Scientist: Which surface does this minibinder cover on the target, a histidine phosphatase family protein from Liquorilactobacillus?

Target: MKLYFVRHGLTKINQAACFNGGQSDSSLTMDGKKAALSLGKQLQQVKFANCYSSPQKRALTTAELVMSQNKVTPATTPIIVPQLREMNLGEWDGTPISQHQHEAAFNDYFQHPARFPAEKIGAESYVALVRRGQLGLKKILFANQRQLRTTNLLIVSHGLLLTALIKSLQNVALDDFRRDGLVPTASVTIVQTFDGKKFETLEWGVSGD

Starting binder: MSRRERRRIDREARRIARQIGRRFPNVARLARRDPDAYRLLFRLAADFPGASLQMLALMFEEAIA

Predicted complex (target, then binder):
Amino acid sequence: MKLYFVRHGLTKINQAACFNGGQSDSSLTMDGKKAALSLGKQLQQVKFANCYSSPQKRALTTAELVMSQNKVTPATTPIIVPQLREMNLGEWDGTPISQHQHEAAFNDYFQHPARFPAEKIGAESYVALVRRGQLGLKKILFANQRQLRTTNLLIVSHGLLLTALIKSLQNVALDDFRRDGLVPTASVTIVQTFDGKKFETLEWGVSGD
Amino acid sequence: MSRRERRRIDREARRIARQIGRRFPNVARLARRDPDAYRLLFRLAADFPGASLQMLALMFEEAIA
Repeated sequence: MKLYFVRHGLTKINQAACFNGGQSDSSLTMDGKKAALSLGKQLQQVKFANCYSSPQKRALTTAELVMSQNKVTPATTPIIVPQLREMNLGEWDGTPISQHQHEAAFNDYFQHPARFPAEKIGAESYVALVRRGQLGLKKILFANQRQLRTTNLLIVSHGLLLTALIKSLQNVALDDFRRDGLVPTASVTIVQTFDGKKFETLEWGVSGD
Repeated sequence: MSRRERRRIDREARRIARQIGRRFPNVARLARRDPDAYRLLFRLAADFPGASLQMLALMFEEAIA
């Protein structure tokens, strides 16, 4: 089985530099839509057994645009998986990043994920994010367990969720998840599994042309 | 905002995007292609004077999540 993890296309960038997490619902830009279509064209010959998406509009729109370019998969509606939502940022979500720079949790959120005191702002921890993402993946794998050898699945989600999930499947330490940044917008990361227990990353963060 | 101030902001954002490009190529690529993306990077640099390039890149990726 090959898992095609896609981060949604570029959203409208807030000039106030706000947190944009699981409680925000930004729309794709025209360049974000073009990048999603370009990725879809690159994947046009991949036969997907199923398409899964976060419930958030930016992910769902990206899934639809990618699939619209596919020449070998019958037309299908993306299956919503609530566990694929972006990280819940609690009180920070939709607020300027600079507003929080003096809060005790700020440096830990970016630099020390394992000790981020998420409860202080009503956010989910990185541990909770990984557990939720893994639960979502287990549900997807169970739904496709009869076809593990030859199946391709499209899974569309968000930068933090996908990076944390895929890094966790590679046994990367929690504090190292963000070290080299997130998976790129409108990119695919291809992960292979034969048993739903061992995972190998074949391609990381590949953009369409 | 004046045209002069916007041109200064654009020049500074392009400079920062080039400095980030070696370690965070996805941030640099986006900032070069989208005027709003590199203005966001300038906003973050202005709001966080003395922040490392890594920290600026992490906050940028946060704002576009």

Colleague: Mostly loops, including target H8 to F19 and R179 to P184, plus a helical patch bearing I97, F106, Y109 and F110. The binder's fourth helix and tail supply many of the contacts. Every structure and binding effect here is a computed prediction, with nothing measured.

Scientist: Does R33L+E61M in the binder strengthen or weaken the complex?

Colleague: It weakens the predicted complex greatly, leaving no reliable pose. In the starting design, our reference, binder R33 has no steady contact, while E61 rests against target L182 and hydrogen-bonds to its backbone. Methionine cannot replace that polar bond, a plausible cause, though the mutations aren't separated.

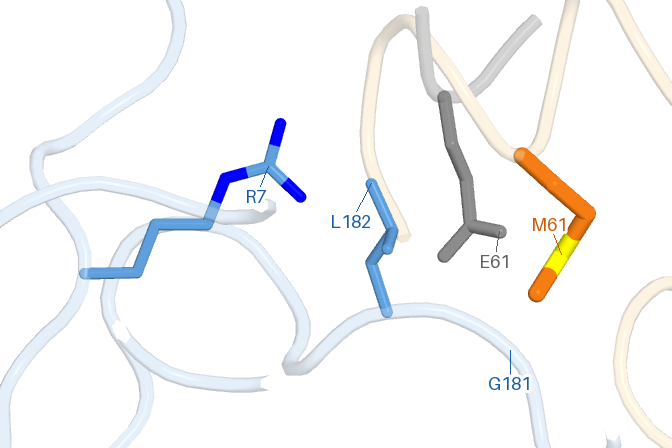
E61M near target R7, G181 and L182, with the old side chain gray, the new one orange and target residues blue. The close-ups each come from a single predicted structure, whose polar contacts are dashed; the text goes by what most predictions agree on, which may be fewer bonds.

Scientist: Would Q54R be worth keeping?

Colleague: No, predicted binding declines. Q54, in binder helix 4, hydrogen-bonds to the backbone of target R179. Arginine gives that up and only grazes target Q111, perhaps fitting poorly beside the target's own arginines.

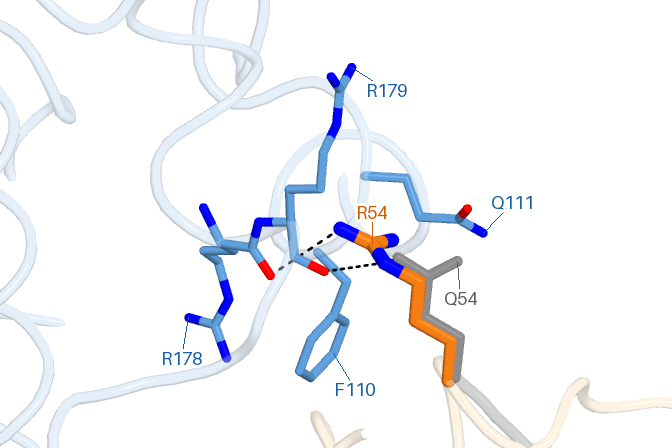
Q54R near target F110, Q111, R178 and R179.

Scientist: L58I+E62I: good idea or bad?

Colleague: Bad; modelled binding drops sharply, with no dependable placement. In helix 4, binder L58 lies against target F110 and R178. Binder E62 nestles among target F19, I97, Y109 and F110, hydrogen-bonding to Y109 and forming a salt bridge with R178. Isoleucine can make neither polar link and suits helices less well, but either mutation could be responsible.

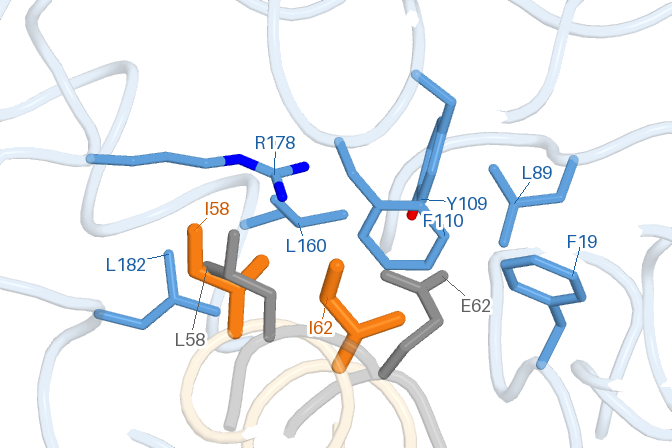
L58I+E62I with target residues including F19, Y109, F110 and R178.

Scientist: Rate R43K: helps, hurts or neutral?

Colleague: It helps in the prediction and becomes the reference. In binder helix 3, arginine only brushes target Q15 and A17, whereas lysine settles against Q15, A16 and A17. Its slimmer tip may fit this loop more easily.

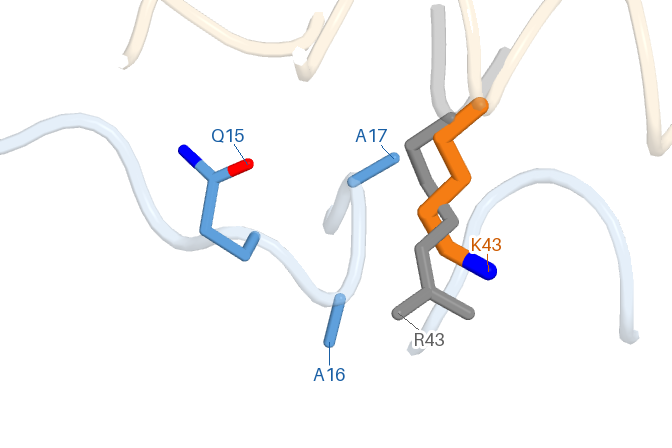
R43K beside target Q15, A16 and A17.

Scientist: What's the binding outcome of A65L?

Colleague: A predicted improvement, so it joins R43K in the reference. The binder's terminal alanine makes only glancing contacts there. Leucine packs against target E86 and L160, while its backbone hydrogen-bonds to H8, R58 and H158. The larger side chain probably seats the tail better. Binder E62 also gains a backbone bond to target N20, though a few packing contacts disappear elsewhere.

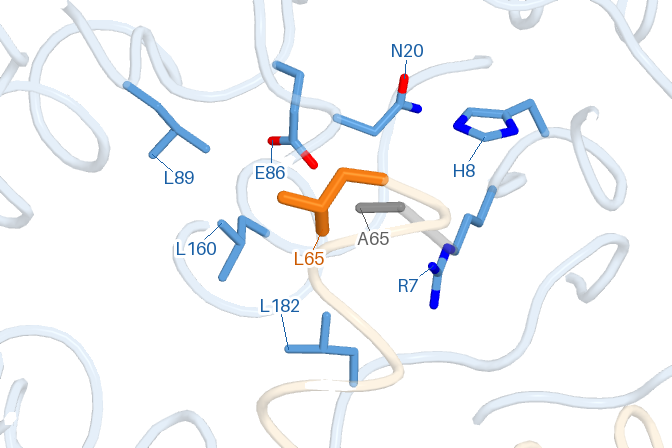
A65L with target residues including H8, N20, E86 and L160.

Scientist: Does K43W strengthen or weaken the complex?

Colleague: It weakens it severely in the model, and no trustworthy pose emerges. Tryptophan's rigid rings are probably too bulky where flexible lysine lies along target Q15 to A17.

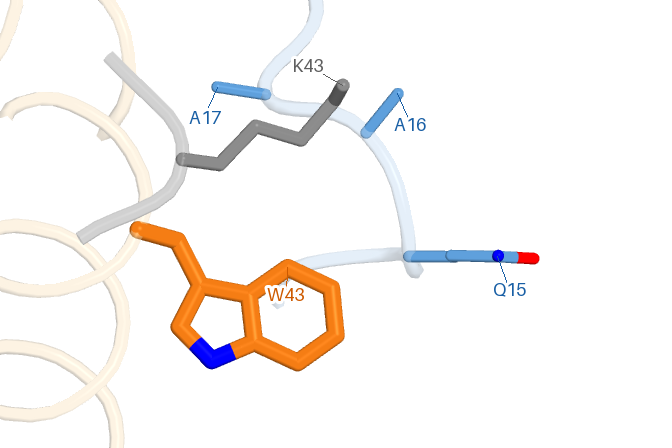
K43W beside target Q15, A16 and A17.

Scientist: Is R33S worth adopting?

Colleague: Not especially; predicted binding barely changes, so arginine stays. Both residues in binder helix 2 only skim target D31. That tolerance casts suspicion on E61M in the earlier pair, although serine doesn't stand in for leucine.

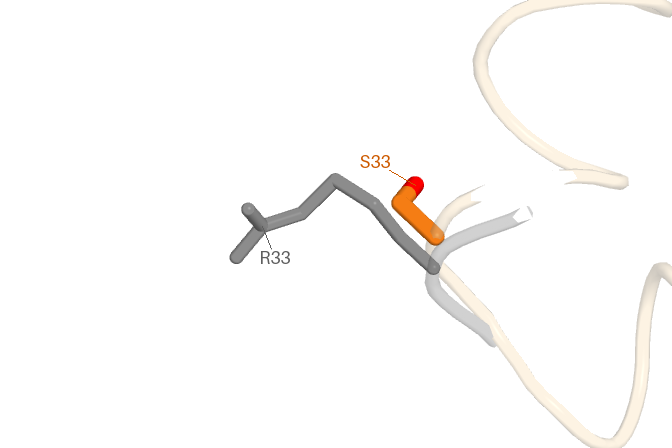
R33S, with no target residue close enough to draw.

Scientist: Is A17L+E62D a good or bad idea?

Colleague: Good; computed affinity rises, and both enter the reference. Binder position 17, in helix 1, has no steady target contact before or after. The shorter D62 retains glutamate's packing on target F19, Y109 and F110, its hydrogen bonds to N20 and Y109, and its salt bridge with R178. Binder L58 gains a backbone hydrogen bond to target R178. A closer fit or a steadier binder fold could explain the gain; neither mutation can be credited alone.

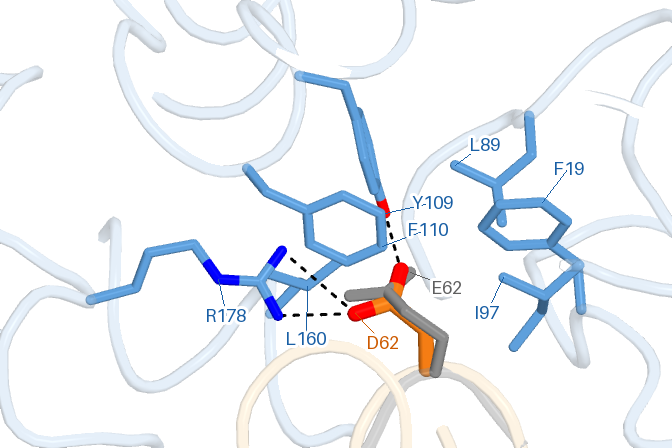
E62D with target residues including F19, Y109, F110 and R178.

Scientist: How does K43R rate?

Colleague: Neutral in the prediction, so lysine remains. Arginine trades packing along target Q15 to A17 for a hydrogen bond to the Q15 backbone. Lysine's earlier advantage may therefore depend on the rest of the binder.

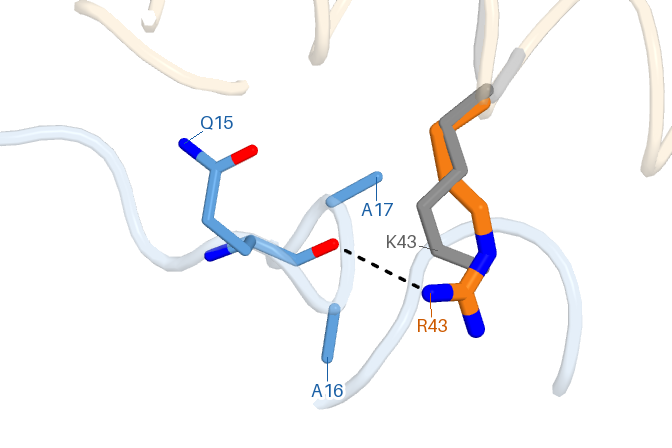
K43R beside target Q15, A16 and A17.

Scientist: What's the outcome of Q54K?

Colleague: No meaningful shift in predicted binding, and glutamine stays. Lysine exchanges the hydrogen bond to target R179 for one to Q111. That replacement, which arginine lacked, may compensate, so positive charge alone is unlikely to explain the Q54R result.

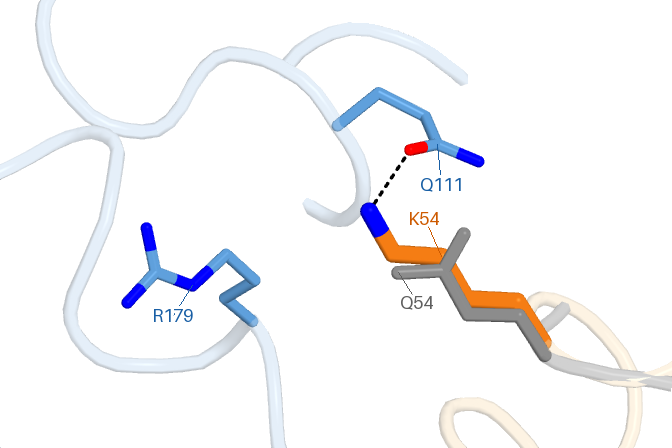
Q54K near target Q111 and R179.

Scientist: Does L44A strengthen or weaken the complex?

Colleague: It weakens the modelled complex drastically, leaving the binder's position uncertain. L44, in helix 3, presses against target A17. That contact seems too small to explain so much, and leucine may also support the binder's own helix packing.

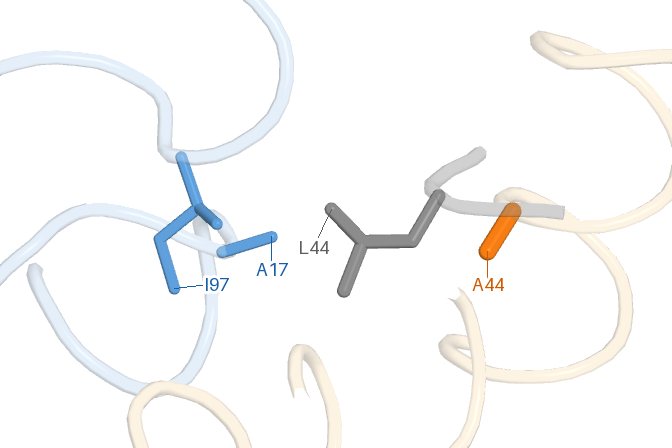
L44A near target A17 and I97.

Scientist: Would D34H be worth keeping?

Colleague: Not really; computed binding hardly moves. Binder D34, in a loop, touches target L10 and sits near the like-charged D31. Histidine keeps the L10 contact and hydrogen-bonds to D31. However, binder D36 loses target I13 and binder Q54 loses target R179, possibly offsetting the better charge match.

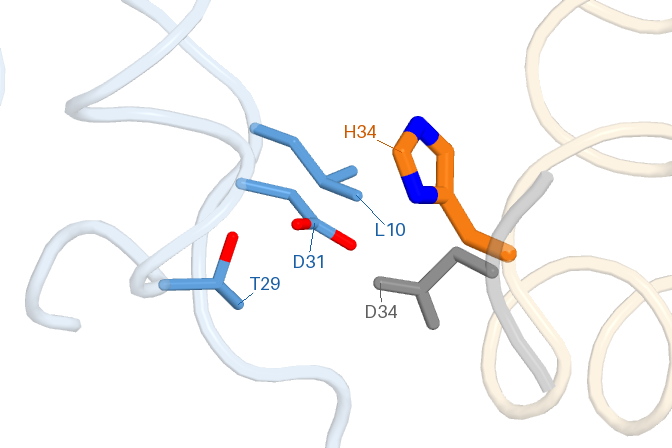
D34H near target L10, T29 and D31.

Scientist: F48Y: good idea or bad?

Colleague: Neither; predicted binding holds steady, so phenylalanine stays. This binder loop residue covers target I97, S98, Q101 and F106. Tyrosine keeps only the last two, and neighboring contacts rearrange, with binder D47 gaining a backbone bond to target Q101. The patch apparently accepts either ring.

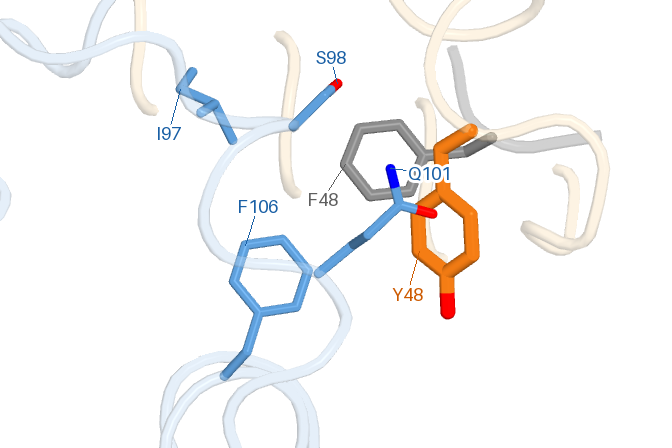
F48Y near target I97, S98, Q101 and F106.

Scientist: Does K43F+E61L help, hurt or do neither?

Colleague: It hurts the prediction badly, and no credible pose remains. Phenylalanine puts a rigid ring where lysine meets target Q15 to A17. Leucine removes the charge with which binder E61, still against target L182, now pairs with target R7. Both echo earlier setbacks, so either could be responsible.

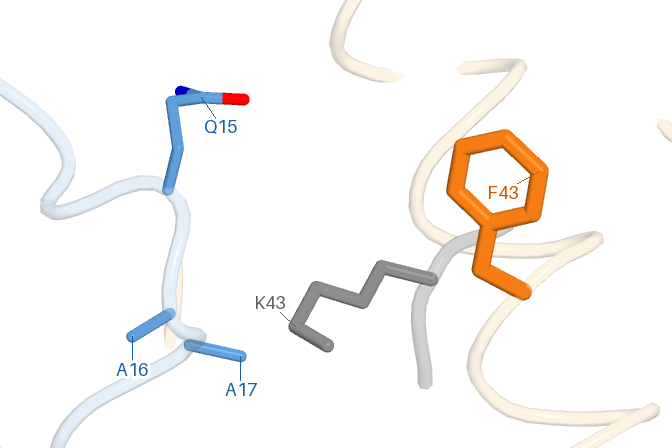
K43F beside target Q15, A16 and A17, with the variant laid onto the earlier design's pose.

Scientist: What does K43Q do to binding?

Colleague: Little, as predicted, and it isn't adopted. Glutamine makes no steady contact with lysine's loop, and binder L44 loses target A17 too. Position 43 thus seems to need a side chain that avoids crowding more than any particular contact. It also suggests L44 matters for more than touching target A17.

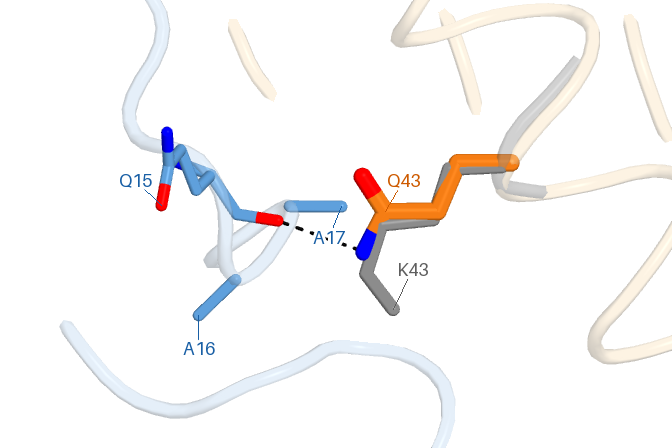
K43Q beside target Q15, A16 and A17.

Scientist: Does F24W strengthen or weaken the complex?

Colleague: Neither in the model, so the reference stands. Binder F24, in a loop, rests on target D180 and G181, while tryptophan only grazes R179 to G181. Binder R23 and Q54 lose their bonds to target R179, and binder M59 loses target F106. The contacts don't explain why that costs so little.

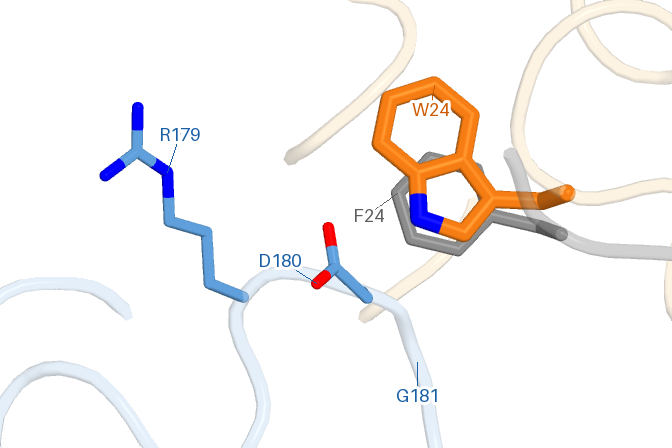
F24W near target R179, D180 and G181.

Scientist: Which design is best overall?

Colleague: The one carrying A17L+R43K+E62D+A65L, which has a confidently modelled interface and is predicted to bind far better than the start.

Final binder: MSRRERRRIDREARRILRQIGRRFPNVARLARRDPDAYRLLFKLAADFPGASLQMLALMFEDAIL

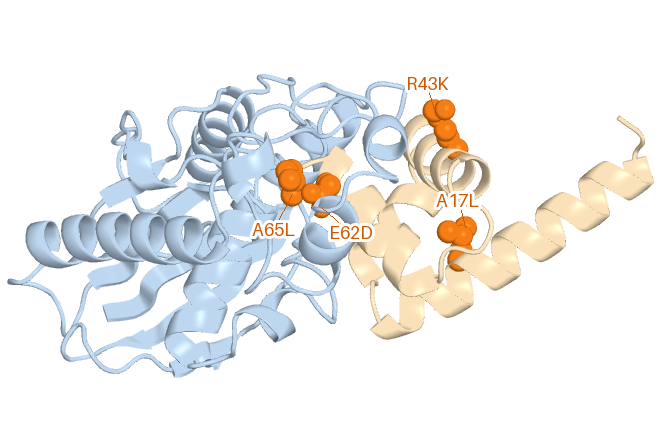
The whole final complex, with the target pale blue, the binder pale orange and side chains that differ from the start as orange spheres.

Scientist: So what does this target want from a binder?

Colleague: The predictions favor a fourth helix and tail that combine acidic and hydrophobic side chains. Binder E61 pairs with target R7, and D62 with target R178 and Y109. Leucine at 65 packs against target E86 and L160, with its backbone bonded to H8, R58 and H158. Binder M55, L58, M59 and an aromatic at 48 cover the patch around target F106 and F110. The models also favor keeping leucine at 44 and a flexible polar residue at 43, while 24, 33 and 34 tolerate the alternatives tried.

They argue against tryptophan at 43, alanine at 44 and arginine at 54. Hydrophobic replacements for the acids at 61 and 62 also look risky, although each appears only alongside another mutation.